# Reshaping a minibinder against the MPN domain of ABO_0214

The target is the MPN domain of UPF0758 protein ABO_0214 from Alcanivorax borkumensis.

Target sequence: PLDNPDKAGQLLTAQLRGLPFEVFACLFLDNKHRLIAFEKLFQGTIDAAAVYPREVVRRAMEHNAAAVILAHNHPSGVAEPSQSDHAITRRLVEALGLVEVRVLDHLVIGDGGWVSLASRGAV

Starting binder: DDDDDDDAVSRYYRGNRRRRRRRRANGVLSDSELEEFEEYAERQVRHFREHGYSPEEEYTFEKFRRVLEILRRLRREQ

All structures and outcomes here are computed predictions, not laboratory measurements.

## Helices 2 and 3

Candidate 1 makes the binder swaps E36->P and R66->W. E36, in helix 2, forms a salt bridge with target R54, as R66, in helix 3, does with target E100. How do the swaps change binding?

Prediction: They sharply erode modelled binding, and no reliable pose emerges. Both remove a charge partner, and proline probably disrupts helix 2. The starting binder remains the working design.

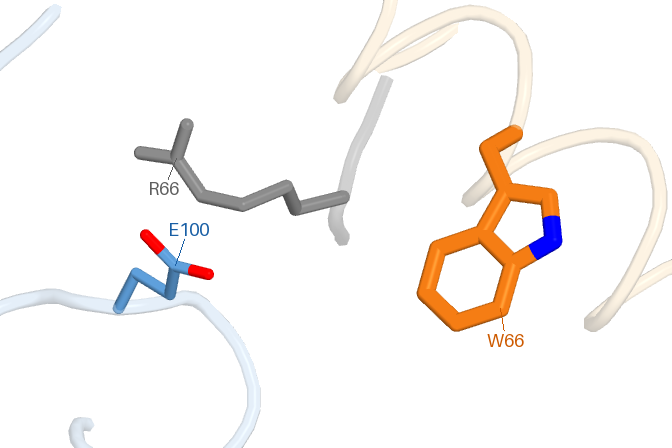
R66->W near target E100, overlaid on the earlier pose, with the old side chain gray, the new one orange and target residues blue. Dashes in these pictures mark polar contacts in a single prediction; some don't hold up in repeat predictions, and the text doesn't count them.

Candidate 2 combines E33->W, F37->D and R66->Y. In helix 2, E33 touches target R54, and F37 lies against target R54, V57, R58 and M61. R66 pairs with target E100. Does stronger binding result?

Prediction: No, predicted binding weakens greatly, and the swaps are dropped. The binder cannot be placed with confidence. A likely contributor is the charged aspartate, which suits the target's nonpolar V57 and M61 poorly.

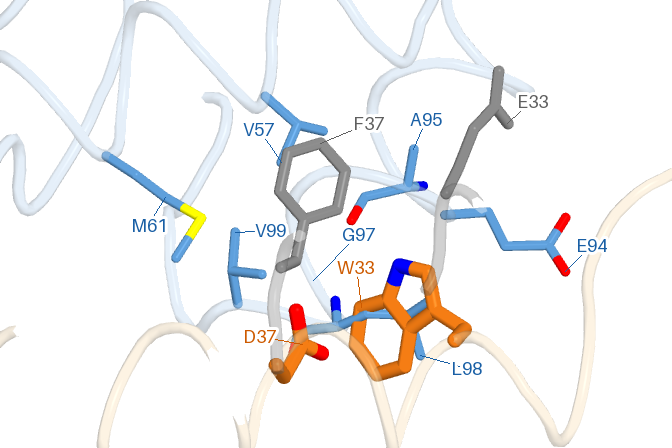
F37->D and E33->W, overlaid on the earlier pose, with target V57, M61, A95 and L98.

Candidate 3 makes E33->D and Y40->I in helix 2, where E33 touches target R54 and Y40 rests on target M61 and E62. In which direction, if any, does binding move?

Prediction: Upward: computed binding improves, and this becomes the working design. D33 forms a salt bridge with target R54, while I40 keeps target M61. Binder V28 trades target E94 and A95 for P53. The shorter acid may meet the arginine better, or isoleucine may suit the methionine; their effects cannot be separated.

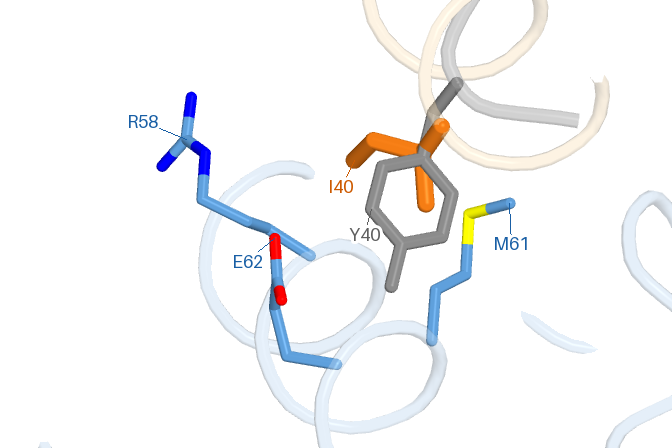
Y40->I with target R58, M61 and E62.

Candidate 4 pairs F37->M with L71->V. F37 covers target R54, V57, R58 and M61, and L71, in helix 3, meets target L98. Do the swaps weaken binding?

Prediction: Yes, the expected loss is large, so neither is kept. M37 reaches target V57 and M61 but neither arginine, and V71 has no lasting contact. The binder's loop shifts from target P53 toward E94, A95 and L98. Staying hydrophobic seems insufficient here; shape and reach probably matter too.

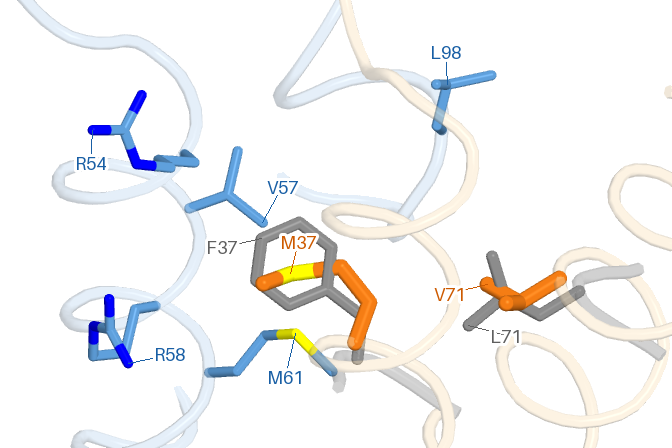
F37->M and L71->V with target R54, V57, R58, M61 and L98.

Candidate 5 alters helix 3 with T60->H, R66->Y and I70->M. T60 touches target N64, R66 pairs with target E100, and I70 grazes target L98 and E100. What happens to binding?

Prediction: Modelled binding erodes, and the working design stands. H60 and Y66 keep their target neighbours, but the salt bridge disappears and M70 makes no consistent contact. The lost charge pair is one plausible cause.

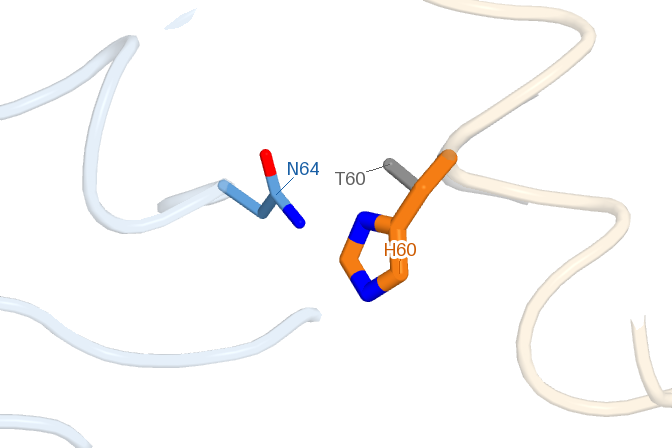
T60->H beside target N64.

## The loop and the rim of the interface

Candidate 6 carries D6->S and N26->S in helix 1 and Q44->K in helix 2. D6 has no regular target contact, N26 brushes target E94, and Q44 brushes target M61 and N64. Is binding stronger than in the working design?

Prediction: Yes, stronger binding is predicted, and all three swaps carry forward. K44 hydrogen-bonds to target N64 and the backbone of E62, while neither serine engages the target. Lysine's long reach to the end of a target helix may explain the gain, though it is not tested alone.

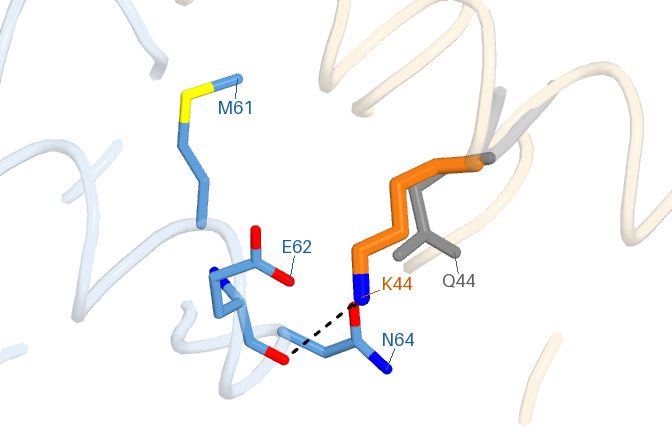
Q44->K with target M61, E62 and N64.

Candidate 7 makes L29->D and A41->K. L29, in the loop after helix 1, nestles against target P53, R54 and A95. A41, in helix 2, skims target M61. Which way, if at all, does binding shift?

Prediction: Downward: computed binding deteriorates severely, and both swaps are discarded. With no dependable pose, the cause is uncertain. Aspartate probably forfeits leucine's nonpolar packing, and lysine may crowd the target's methionine.

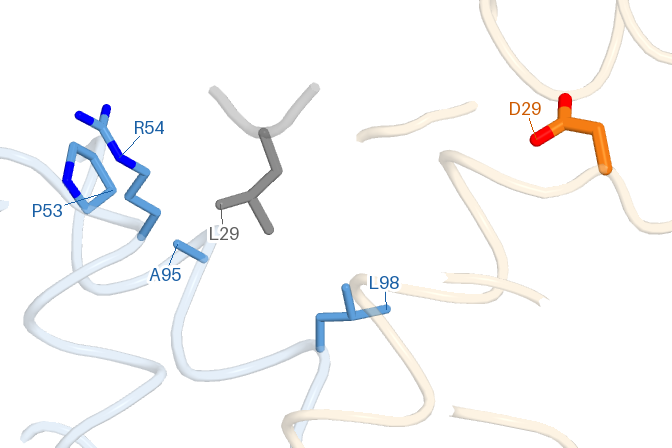
L29->D, overlaid on the earlier pose, with target P53, R54, A95 and L98.

Candidate 8 combines V28->Y, Y59->N and L74->I. Loop residue V28 touches target P53 and E94. In helix 3, Y59 lies on target N31 and A66, and L74 grazes target L98. Does binding weaken?

Prediction: No, modelled binding looks unaffected, and the working design stays. Y28 meets target P53 and R91, N59 only brushes target N31, and I74 still grazes target L98. These positions appear tolerant, although gains and losses could cancel.

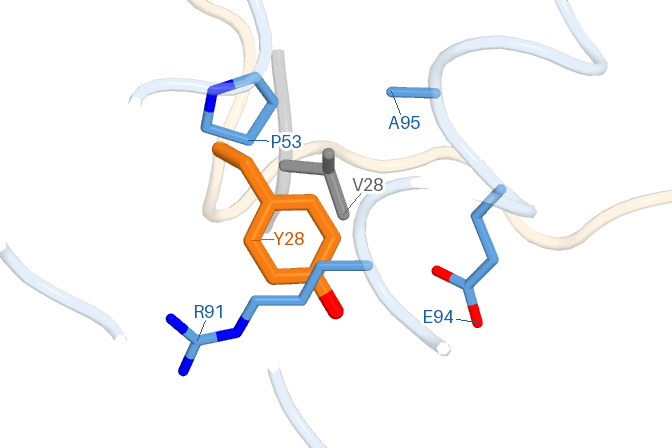
V28->Y with target P53, R91, E94 and A95.

Candidate 9 makes Y12->H and K44->Q. Y12, in helix 1, has no persistent target contact, while K44 hydrogen-bonds to target E62 and N64. How does binding respond?

Prediction: Expected binding erodes, so Y12 and K44 stay. Q44 loses the hydrogen bonds and merely skims target M61 and N64. Binder V28, R43 and L71 also lose target P53, E62 and L98, respectively. This supports a role for the lysine, though Y12->H may contribute.

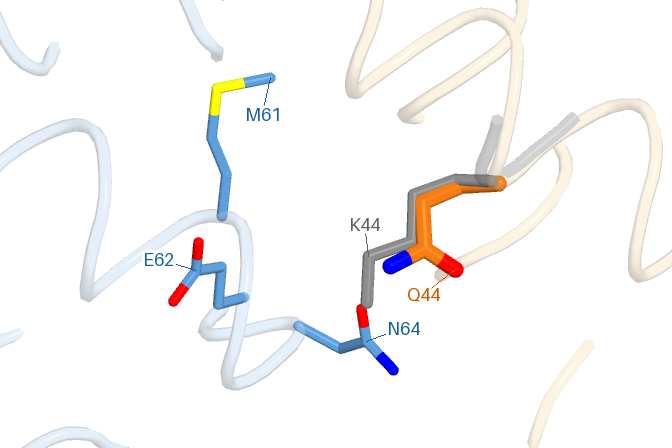
K44->Q with target M61, E62 and N64.

## Along the faces of helices 2 and 3

Candidate 10 carries D33->G, F37->I and K44->D, all in helix 2. D33 touches target R54, F37 covers the patch around target V57 and M61, and K44 bonds to target E62 and N64. Do the swaps bring stronger binding?

Prediction: No, computed binding weakens drastically, leaving no trustworthy pose, and none is kept. Glycine may loosen the helix, isoleucine lacks the ring's breadth, and aspartate at 44 could repel target E62.

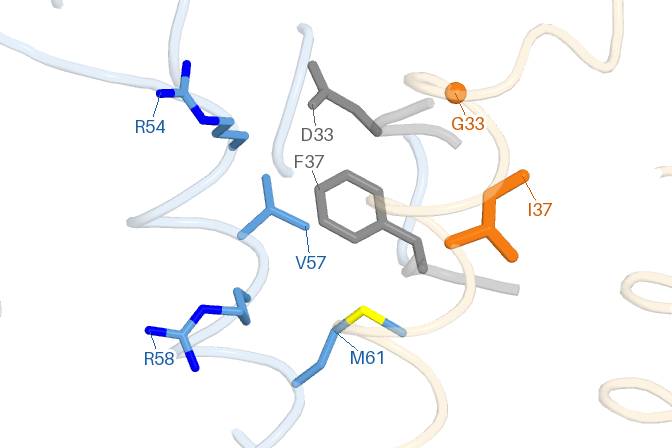
F37->I and D33->G, overlaid on the earlier pose, with target R54, V57, R58 and M61.

Candidate 11 makes E36->R, F37->A and K63->A. E36 now grazes target R58, and F37 occupies its usual patch. K63, in helix 3, touches target E100 and hydrogen-bonds to the backbone of target A65. What is the direction of any change in binding?

Prediction: Steeply downward: predicted binding deteriorates, and the swaps are dropped. No clear pose emerges. Alanine at 37 probably leaves the patch uncovered, while R36 brings positive charge near target R58.

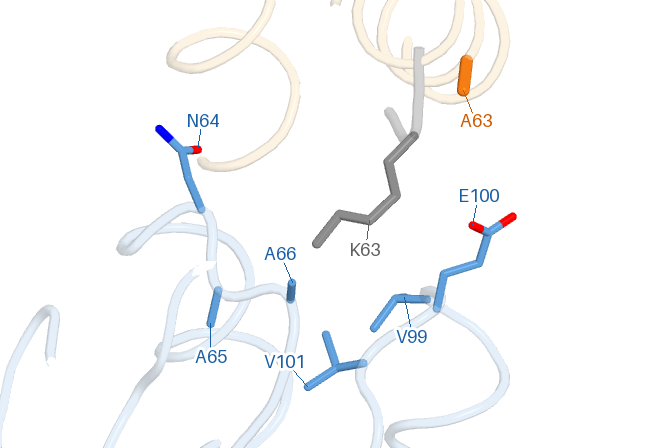
K63->A, overlaid on the earlier pose, with target N64, A65 and E100.

Candidate 12 combines E50->R, I70->V and L74->I. E50, in helix 2, has no stable target contact, while I70 and L74 lightly touch target L98 from helix 3. Is binding weakened?

Prediction: No, modelled binding looks much the same, and the working design is retained. The pose shifts and binder R66 stops packing against target E100, yet V70 and I74 still brush target L98. Such marginal positions seem to accept conservative swaps.

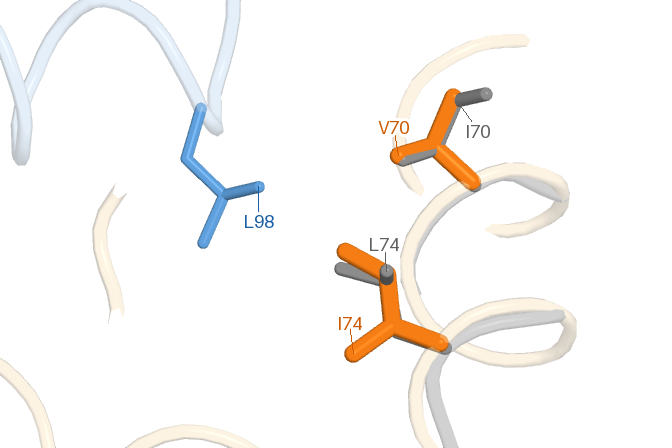
I70->V and L74->I beside target L98.

## Helix 1 and its neighbours

Candidate 13 makes V9->F, E36->W and F37->R. V9, in helix 1, has no regular target partner, E36 grazes target R58, and F37 spans target R54, V57, R58 and M61. How is binding affected?

Prediction: Expected binding erodes badly, and the candidate is set aside. The binder finds no convincing placement. Arginine at 37 would put positive charge on a nonpolar patch flanked by target arginines, a probable mismatch, though the new aromatics may also interfere.

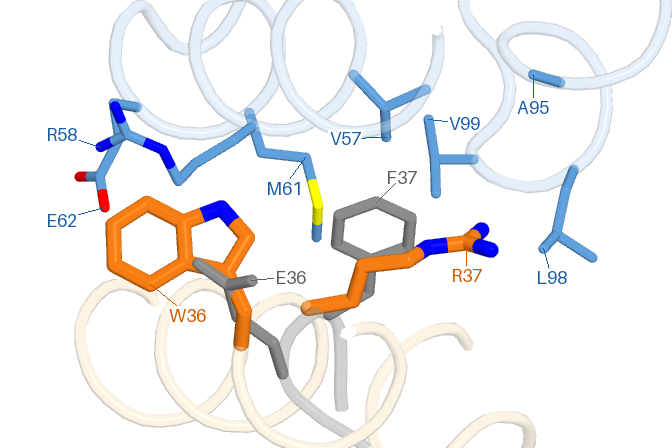
F37->R and E36->W, overlaid on the earlier pose, with target V57, R58, M61 and E62.

Candidate 14 pairs N16->Q with R23->L. Both sit in helix 1, and neither old residue holds a lasting contact with the target. Does stronger binding result?

Prediction: Yes, computed binding is stronger, and this becomes the working design. Q16 hydrogen-bonds to the backbone of target G97 and L98, and L23 settles against target E94, A95 and L98. Binder Y12 gains a hydrogen bond to target E100, and R19 bonds to the backbone of target V93 and E94, while R66 loses its packing against target E100. Glutamine's extra length and leucine's nonpolar surface may together seat helix 1 against this target helix.

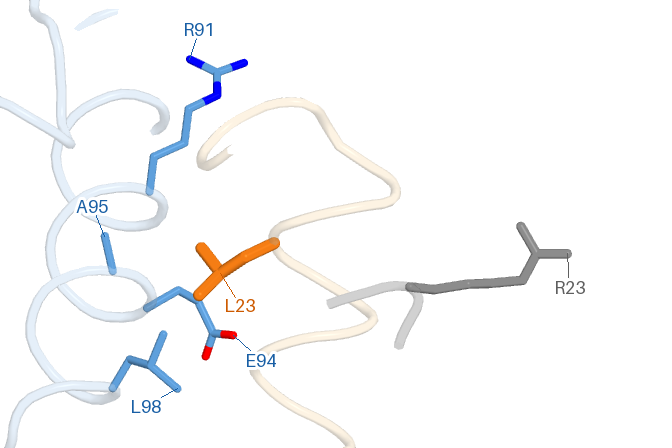
R23->L with target R91, E94, A95 and L98, the old binder overlaid on the new pose.

Candidate 15 makes E36->D in helix 2 and K63->I in helix 3. E36 now forms a salt bridge with target R58, and K63 contacts target E100 and the A65 backbone. In which direction, if any, does binding go?

Prediction: No directional change is predicted, and neither swap is adopted. D36 only brushes target R58, and I63 keeps target E100 but loses the backbone hydrogen bond. Binder R66 regains packing against target E100, while Y59 loses target A66. The lost polar contacts may add little because water competes for them.

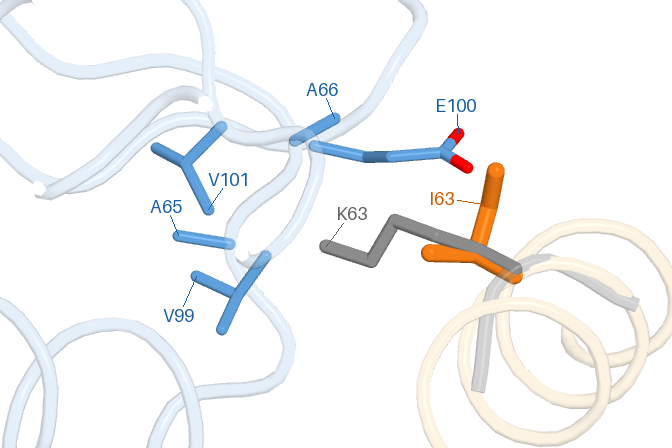
K63->I with target A65, A66, V99 and E100.

Candidate 16 combines R19->K and I40->V. R19, in helix 1, bonds to the backbone of target V93 and E94, pairs with E94's charge, and lies along target G97 and L98. I40, in helix 2, touches target R58 and M61. Do the swaps weaken binding?

Prediction: No, modelled binding looks unaffected, and the working design stands. K19 keeps only target G97 and L98, and V40 only target M61. Binder R43 loses its salt bridge to target E62, K44 its packing there, and L71 its contact with target L98. The contacts do not explain why these losses cost so little.

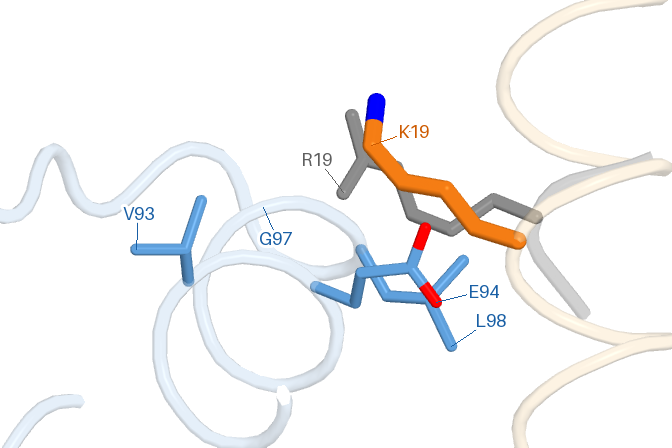
R19->K with target V93, E94, G97 and L98.

## The whole interface

The best design is candidate 14, predicted to bind far better than the starting binder. It carries D6->S, N16->Q, R23->L, N26->S, E33->D, Y40->I and Q44->K.

Final binder: DDDDDSDAVSRYYRGQRRRRRRLRASGVLSDSDLEEFEEIAERKVRHFREHGYSPEEEYTFEKFRRVLEILRRLRREQ

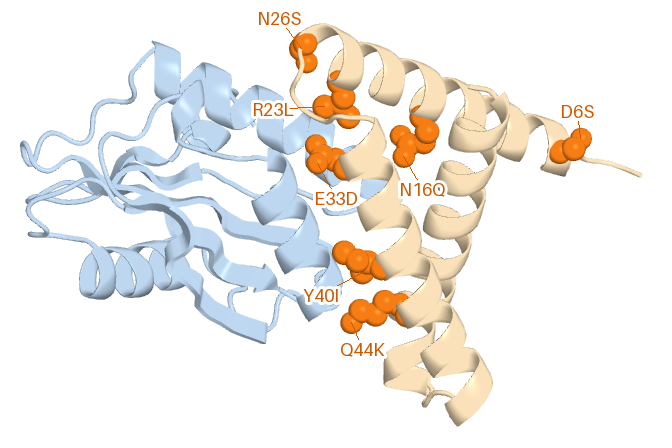
The final complex, with the target pale blue, the binder pale orange and side chains that differ from the start as orange spheres.

The predictions favor a nonpolar core on the binder: phenylalanine at 37 over target V57 and M61, leucine at 29 against target R54 and A95, and a branched aliphatic residue at 40. Around it they favor aspartate at 33 near target R54, lysine at 44 reaching target E62 and N64, and arginine at 66 opposite target E100. On helix 1, they favor glutamine at 16 together with leucine at 23, engaging the target from E94 to L98. Binder positions 28, 59, 63 and 74 appear more forgiving.

Every candidate that replaces binder F37 fares far worse, although each also carries other swaps. With the same caveat, the predictions argue against charge at 29, proline or glycine within helix 2, an acid at 44, and aromatics in place of R66.